A phenylalanine on a helix, flanked by isoleucines and a methionine and with glutamates nearby, marked the site on the target, a histidine kinase from Bacteroidota (possibly a single domain of it). The binder was a nanobody. Nothing was measured experimentally; all structures and effects on binding were computed.

Target sequence: MKCSILIVEDNFIIQMFLEEILLGCGEHTVKTANNAAKALQVLEDFKPHVILMDIGIGPGLDGIEVAEIIKEKYNIPIVFLTGNSDQATIVRAHKADPIHFIFKPIDECKLLTEFAVIEEKLVELSFM

Starting nanobody, numbered sequentially along the chain: QVQLQESGGGLVQAGGSLRLSCTTSGLTSSISAYSWFRQAPGEEREFVGAIRRRDGITDYADSVKGRFTISRDNAKNTFYLQMNSLKTEDTAVYYCAAVILLRYGPPPYRYYWGQGTQVTVSS

Predicted starting complex, target first:
């Protein structure tokens, strides 16, 4: 499947890892952002099929807050990346109506498995 | 495995410039990114900046943005840190590092480190 993906992640190495794996597994177009301002700037000229959003970005706005801003202006599915599954954070994240969660730690095998599920959801929900 | 060797450290006056080099050997085709870190006495090792090997995308710590530039020469297996407008606060041991992505984790990456080179900025 050919997807356009925006990765929002503030860790340079994790961002590079996610991008390289997704570019290697298909004819995907991948763009990245390391903060909220850059993510919103990218969305002005790039219309991804899905956004992979790390909850723990910042300082400033976290990934849930950025997702809420994005939903006010765009109809783009959100997938949250999260390292901590405490109940309060998960409840907050669900209010942004994501299509999927990927729980850290993330290696190649996990990313490929989870992204296959995401692709199925994009088709099922008529985003692709 | 990857071996790294820094060079170019030394004594420089505030406001001056210095260029560090790092030569890599071993499994160099597996390197995904090059990075510089520094460590002042009594402090933790601090990220300075990084450059992706394939496409040259860079990232820098806020404290060095606009003053330091990382570049690489893939043909020579060498990368550089150009340091301009140096301040006494830049005094530290500078370490070069190479990052290799791993199939499995956590973490799904590994750093390889040089021995460090001293940079001293006098007022």
């Amino acid at each position: 499947m050919k997807c356009s993906i925006l990765i929002v992640e503030d860790n340079f190495i994790i961002q590079m890892f996610l991008e390289e794996i997704l570019l290697g597994c298909g004819e995907h177009t991948v763009k990245t952002a390391n903060n909220a301002a850059k993510a919103l700037q990218v969305l002005e000229d790039f219309k991804p099929h899905v956004i992979l959003m790390d909850i723990g970005i910042g300082p400033g706005l976290d990934g849930i807050e950025v997702a809420e801003i994005i939903k006010e202006k765009y109809n783009i599915p959100i997938v949250f990346l999260t390292g901590n599954s405490d109940q309060a954070t998960i409840v907050r994240a669900h209010k942004a109506d994501p299509i999927h969660f990927i729980f850290k730690p993330i290696d190649e095998c996990k990313l490929l498995t989870e992204f296959a599920v995401i692709e199925e959801k994009l088709v099922e929900l008529s985003f692709m | 495995q990857v071996q790294l060797q820094e060079s170019g450290g030394g004594l420089v006056q505030a406001g001056g410039s210095l260029r560090l080099s790092c030569t890599t050997s071993g499994l160099t085709s597996s390197i995904s990114a090059y990075s510089w870190f520094r460590q002042a006495p009594g402090e933790e090792r601090e990220f300075v900046g990084a450059i992706r090997r394939r496409d040259g995308i860079t990232d820098y710590a806020d404290s060095v943005k606009g003053r330091f530039t990382i570049s690489r020469d893939n043909a020579k297996n060498t990368f550089y840190l150009q340091m301009n407008s140096l301040k006494t606060e830049d005094t530290a041991v500078y370490y070069c590092a190479a990052v290799i992505l791993l199939r499995y984790g956590p973490p799904p990456y590994r750093y390889y480190w040089g021995q460090g080179t001293q940079v001293t900025v006098s007022s």

Initially, binder Ala50, Arg52 and Asp59 in CDR2 surrounded that phenylalanine, target Phe12. CDR1 lay against target Met16, while CDR3 covered target Ile13 and Phe17 and reached Glu108. Each mutant was compared with the parent sequence, the best design at that point.

The first mutant, p.Arg103Lys/p.Tyr109Phe, altered a CDR3 arginine salt-bridged to target Glu108 and a tyrosine resting on target Ile13. It was predicted to be neutral and was not retained. The lysine only grazed target Asp107 and Glu108, while the phenylalanine met Ile13 and Ile14, so added packing may have offset the lost bridge.

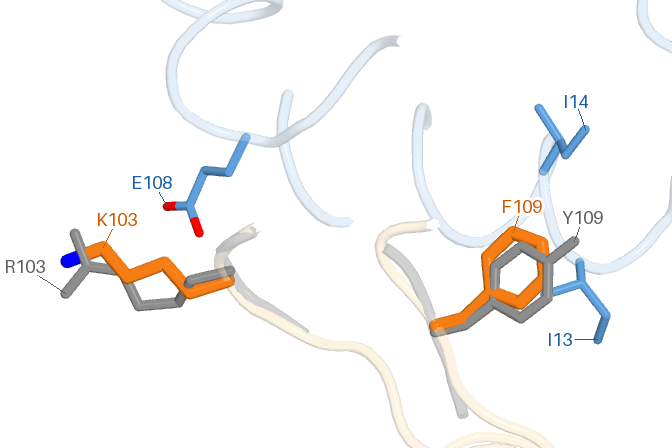
Edits p.Arg103Lys/p.Tyr109Phe near target Ile13, Ile14 and Glu108, with old side chains gray, new ones orange and target residues blue. Only one of the repeated predictions is pictured each time, with dashes for its possible hydrogen bonds; the text follows the consensus of the predictions, so the two can differ.

In p.Leu101Phe, a ring replaced the CDR3 leucine lying against target Met16 and Phe17. This mutant ranked lower. The ring also reached target Glu20, but binder Ser32 lost target Met16, suggesting that the extra bulk disturbed neighboring packing.

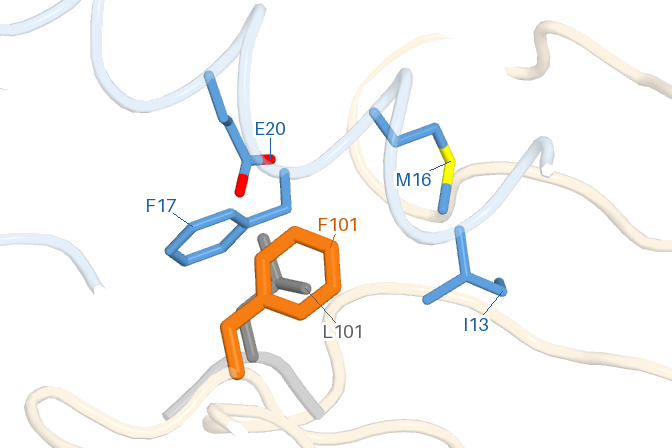
Edit p.Leu101Phe with target Ile13, Met16, Phe17 and Glu20.

Both CDR2 residues changed in p.Ala50Arg/p.Arg52Ile had touched target Phe12, and the arginine had also engaged Met16 and Glu19. A large predicted loss followed. The binder could not be placed reliably; crowding Phe12 with a long, charged side chain was one possible cause.

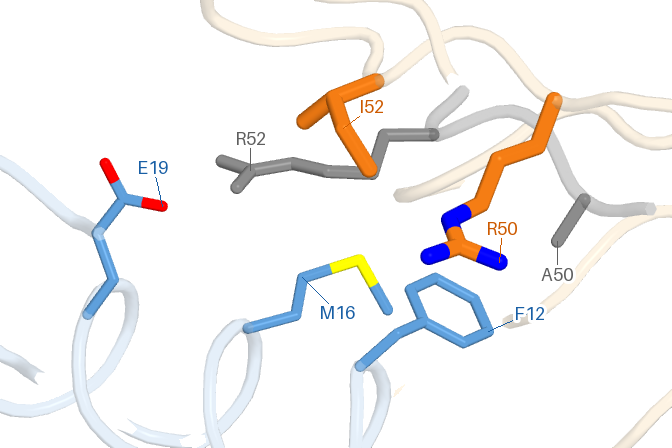
Edits p.Ala50Arg/p.Arg52Ile with target Phe12, Met16 and Glu19.

The edit p.Asp59Phe replaced the CDR2 aspartate beside target Phe12. It scored below the parent sequence. The new ring met target Phe12 and Gln15, but binder Arg52 lost Phe12, so packing may have been rearranged rather than improved.

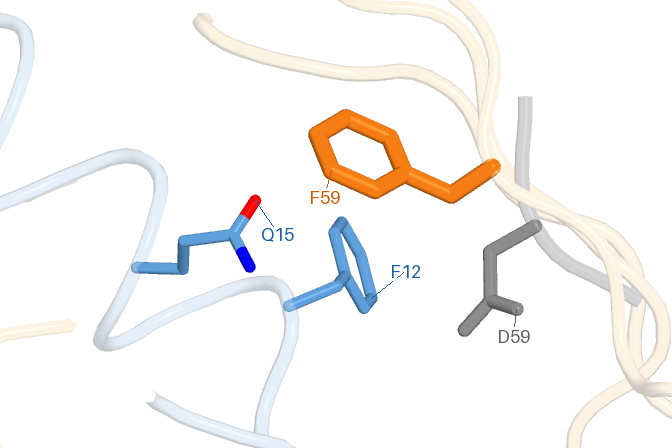
Edit p.Asp59Phe beside target Phe12 and Gln15.

In CDR1, p.Ser32Gly removed a small side chain that leaned on target Met16. Predicted affinity decreased. Glycine hardly reached the methionine and may have loosened the loop, which new polar contacts from CDR2 apparently did not make up for.

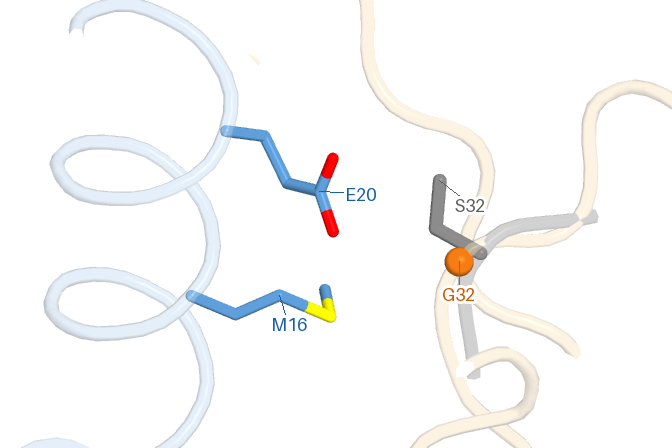
Edit p.Ser32Gly with target Met16 and Glu20.

With p.Tyr109Asn, a small amide replaced the CDR3 ring on target Ile13. The edit was predicted to be strongly deleterious, and no dependable binding arrangement emerged. Since phenylalanine had been tolerated here, the position probably needed a large hydrophobic surface.

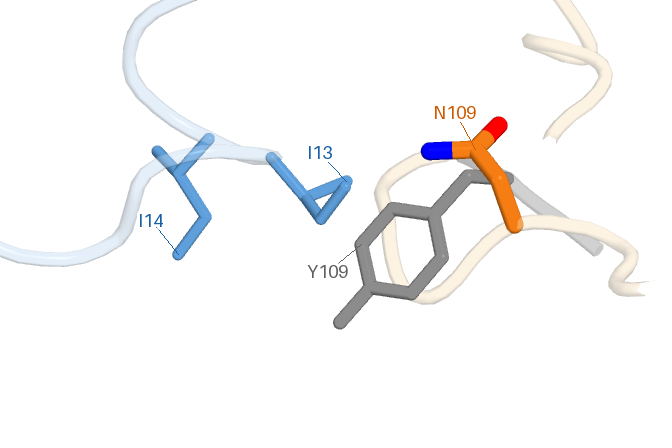
Edit p.Tyr109Asn near target Ile13 and Ile14.

The mutant p.Ser32Thr/p.Arg52Lys/p.Leu102Asp changed the serine on target Met16, the arginine spanning target Phe12, Met16 and Glu19, and a CDR3 leucine grazing target Phe17. It ranked lower. Its placement was uncertain, leaving the cause unresolved, although a carboxylate would plausibly suit this hydrophobic, acid-edged surface poorly.

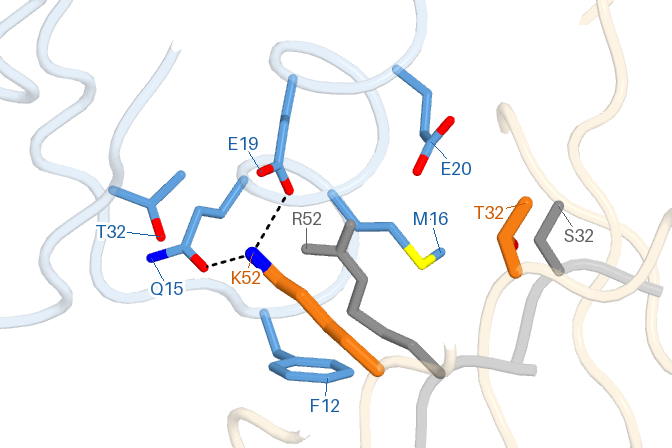
Edits p.Ser32Thr/p.Arg52Lys with target Phe12, Met16, Glu19 and Glu20.

Next, p.Ser32Lys/p.Leu101Phe enlarged two residues that shared target Met16, the leucine also touching Phe17. Predicted affinity increased, and this mutant became the parent sequence. Both new side chains kept those contacts and reached target Glu20, with which the lysine formed a salt bridge. Because the phenylalanine alone had ranked lower, the lysine and its charge pairing probably made the difference.

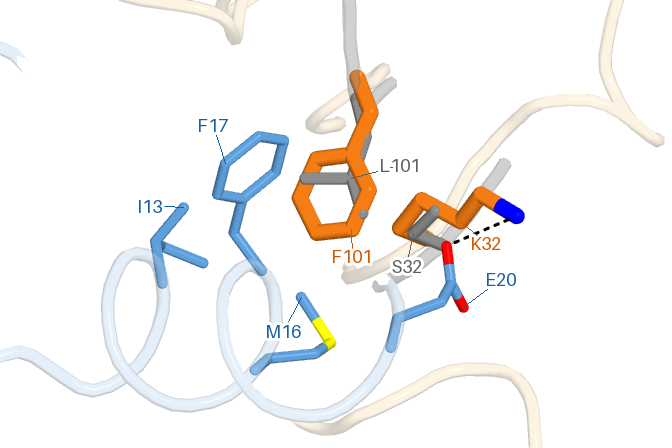
Edits p.Ser32Lys/p.Leu101Phe with target Ile13, Met16, Phe17 and Glu20.

In p.Arg52Ala/p.Leu102Phe/p.Tyr104Gly, the arginine on target Phe12, Met16 and Glu19 was shortened, and two CDR3 residues that brushed target Phe17 and Asp107 were replaced. The result was a predicted gain, and all three edits were carried forward. The alanine kept only target Met16, the phenylalanine stayed peripheral, and the glycine had no persistent partner. Binder Arg103 now lay against target Ile21 and Glu108, and binder Tyr109 reached Ile14, although binder Lys32 and Pro106 lost some packing. CDR3 may have settled more closely, but no single edit could be credited.

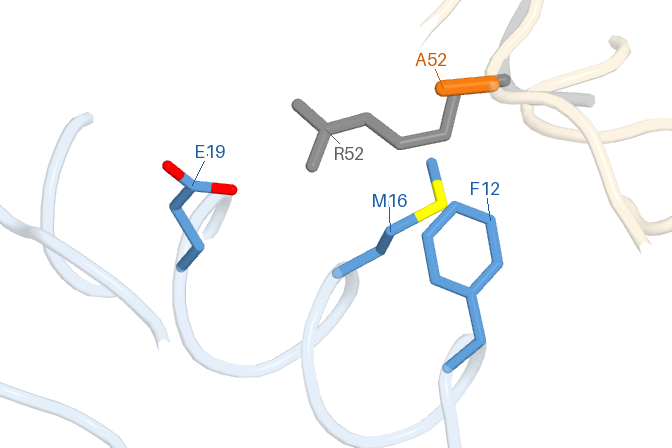
Edit p.Arg52Ala with target Phe12, Met16 and Glu19.

The CDR3 mutant p.Phe102Val/p.Pro108Phe exchanged the ring skimming target Phe17 and a proline seated on Phe17 and Asp107. It scored below the parent sequence. The valine made no lasting contact, while the new ring added target Pro105 and Ile106. Binder Arg103 lost its packing against target Ile21 and Glu108, hinting at a less favorable loop shape.

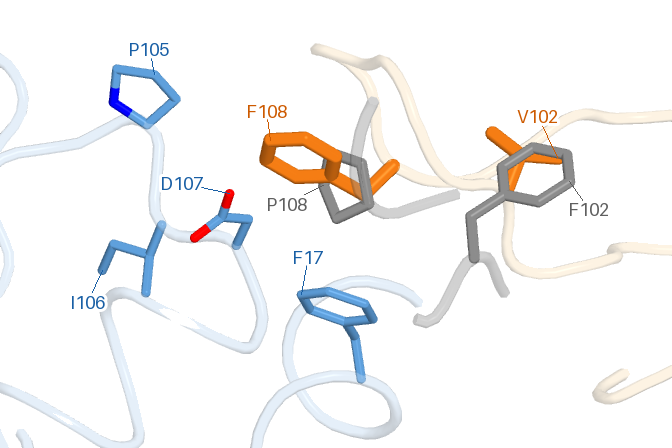
Edits p.Phe102Val/p.Pro108Phe near target Phe17, Pro105, Ile106 and Asp107.

The edits p.Lys32Ser/p.Gly105Ala/p.Pro108Asn replaced the lysine paired with target Glu20, a CDR3 glycine grazing target Asp107, and the same proline. Predicted affinity decreased sharply. The asparagine kept the proline's partners, but the serine formed no salt bridge and the alanine no stable contact. Lost charge pairing and altered backbone preferences may both have contributed.

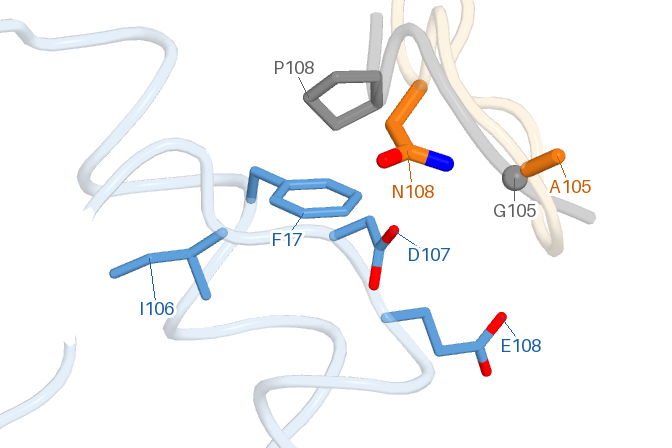
Edits p.Gly105Ala/p.Pro108Asn with target Phe17, Ile106, Asp107 and Glu108.

In p.Ile51Val/p.Asp59Phe/p.Tyr111Phe, the aspartate on target Phe12 changed together with CDR2 and CDR3 residues at the fringes of target Phe12 and Ile13. This mutant ranked far lower. The binder shifted, both new rings met Phe12, and binder Arg103 lost its packing on target Ile21 and Glu108. Gathering aromatics around Phe12 seemed to compromise the other end of the interface.

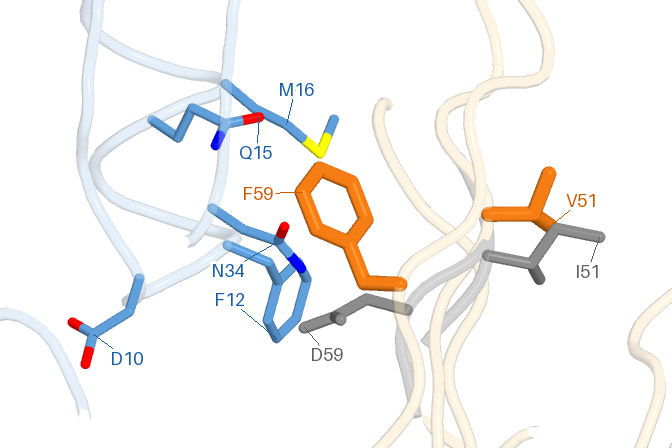
Edits p.Ile51Val/p.Asp59Phe with target Phe12, Gln15 and Met16.

The pair p.Asp59Glu/p.Phe102Val lengthened the acid on target Phe12 and removed the ring near target Phe17. It was predicted to be deleterious. The glutamate still met Phe12, but the valine had no regular partner and binder Arg103 again lost its packing. Both mutants carrying Val102 shared that loss, suggesting that binder Phe102 supported the loop indirectly.

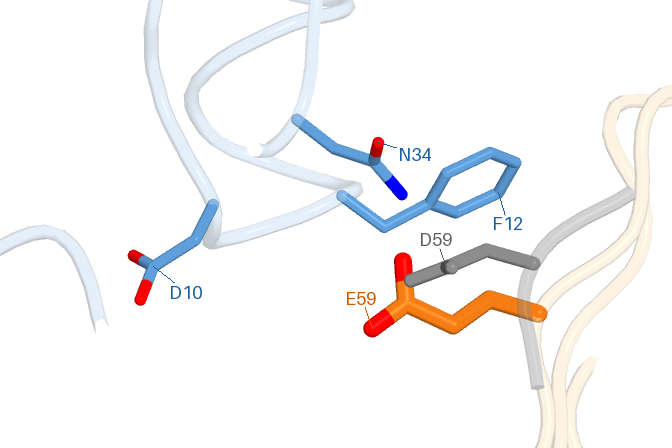
Edit p.Asp59Glu near target Asp10, Phe12 and Asn34.

Two CDR3 rings changed in p.Phe101Tyr/p.Tyr109Ser: the first had covered target Met16, Phe17 and Glu20, the second Ile13, Ile14 and Phe17. The predicted loss was large, and the complex could not be modelled with confidence. As with asparagine, removing the ring at binder position 109 was a likely cause, though the added hydroxyl at 101 could not be excluded.

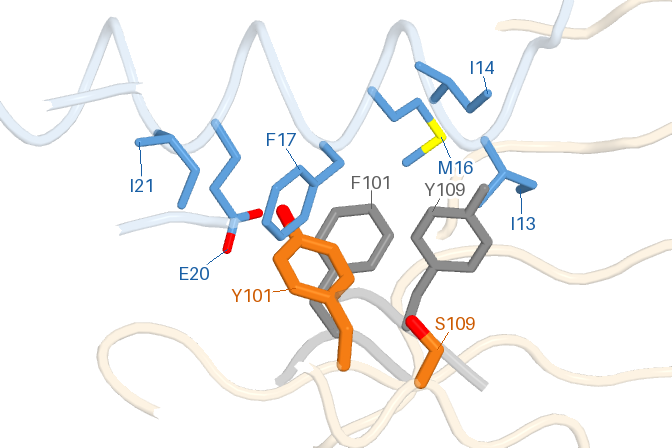
Edits p.Phe101Tyr/p.Tyr109Ser laid onto the earlier design's pose, with target Ile13, Ile14, Met16 and Phe17.

The edit p.Pro107Ala concerned a CDR3 proline with no consistent target contact. It scored below the parent sequence. Alanine made none either, so contacts did not explain the result; the proline may have stiffened the loop.

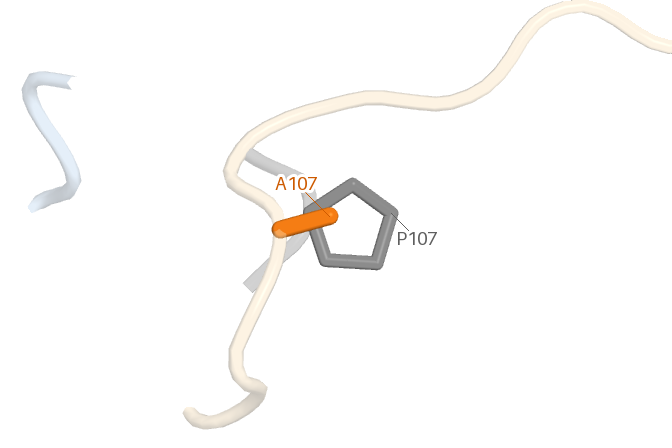
Edit p.Pro107Ala, with no target residue close enough to draw.

With p.Ala52Arg/p.Tyr111Leu, arginine returned in place of the alanine on target Met16, and leucine replaced the tyrosine grazing target Ile13. The combination was predicted to be strongly deleterious. The salt bridge to target Glu19 re-formed and the leucine settled on Ile13, while binder Ile57 lost target Phe12. These changes did not readily account for so large an effect.

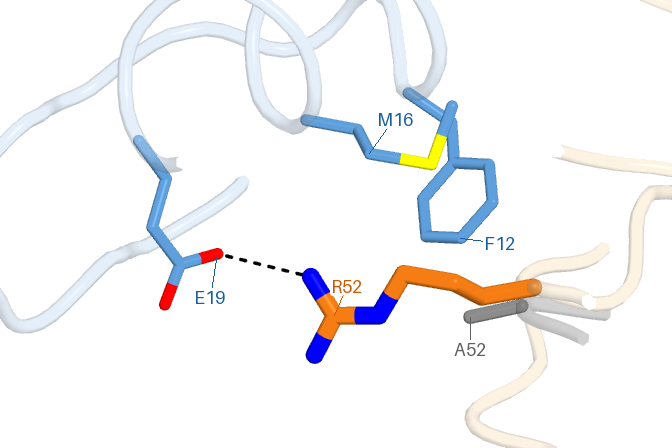
Edit p.Ala52Arg with target Phe12, Met16 and Glu19.

In CDR1, p.Lys32Arg exchanged the lysine bridged to target Glu20 for another positive residue. It was predicted to be beneficial and entered the parent sequence. Arginine kept the bridge and also lay against Glu20, while binder Gly104 gained backbone hydrogen bonds with target Glu108 and Cys109. The broad guanidinium group may have seated the binder so that CDR3 could close on the target.

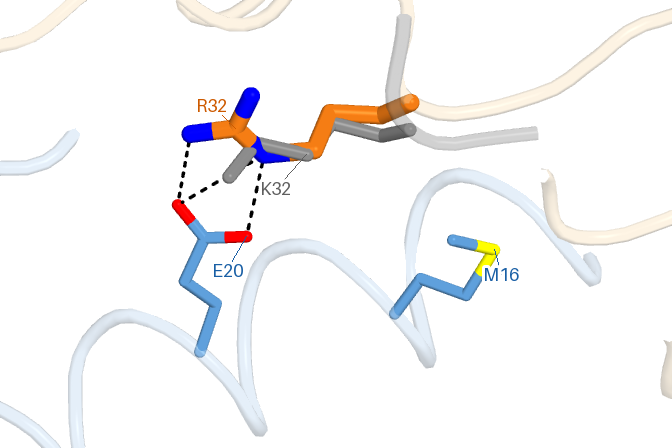
Edit p.Lys32Arg beside target Met16 and Glu20.

The mutant p.Thr58His/p.Gly105Ile/p.Pro106Asn altered a CDR2 threonine just reaching target Phe12 and two CDR3 residues brushing target Asp107, the glycine also Cys109. It scored far below the parent sequence. The histidine stayed marginal, the isoleucine lacked a stable partner, and the asparagine met target Pro105. Binder Arg103 lost its packing and binder Gly104 its bond to the backbone of target Glu108, suggesting a distorted turn.

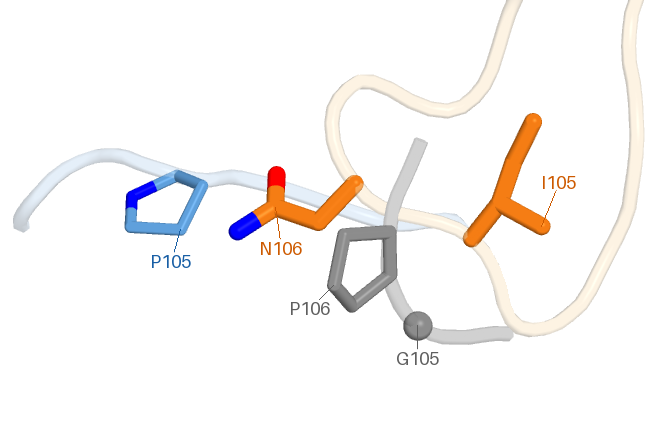
Edits p.Gly105Ile/p.Pro106Asn near target Pro105, with the old binder laid onto the new pose.

The best design overall carried p.Ser32Arg/p.Arg52Ala/p.Leu101Phe/p.Leu102Phe/p.Tyr104Gly. It ranked far higher than the starting nanobody, and its interface was predicted with confidence.

Final sequence: QVQLQESGGGLVQAGGSLRLSCTTSGLTSSIRAYSWFRQAPGEEREFVGAIARRDGITDYADSVKGRFTISRDNAKNTFYLQMNSLKTEDTAVYYCAAVIFFRGGPPPYRYYWGQGTQVTVSS

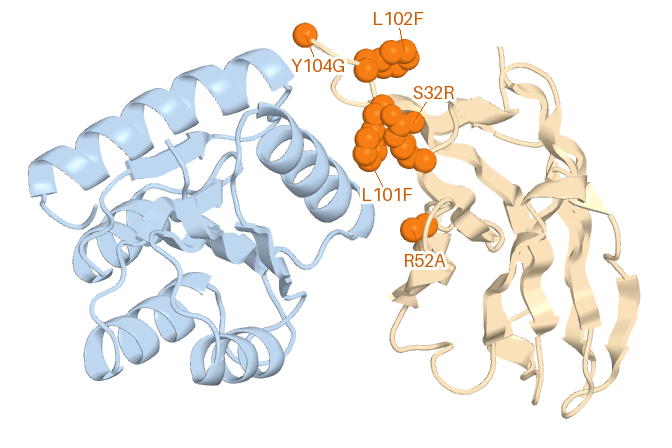
The whole final complex, with the target pale blue, the binder pale orange and side chains that differ from the start as orange spheres.

Overall, the predictions favored a binder that covered the target's hydrophobic helix and met its acidic edge with positive charge. Binder Tyr109 supplied a ring over target Ile13, Ile14 and Phe17, with binder Val99, Phe101 and Pro108 completing the cover. Binder Arg32 paired with target Glu20, and binder Arg103 with both Glu20 and Glu108. Around target Phe12 and Met16, the preferred designs kept compact binder residues: Ala33, Ala50, Ala52 and Asp59. In CDR3 they retained Phe102 and the glycines and prolines from 104 to 108, which probably shaped the loop for backbone hydrogen bonding. The predictions disfavored small polar residues at binder position 109, larger residues at 50 or 59, loss of the positive charge at 32, and replacement of those glycines and prolines, although several of these changes were tested only in combination.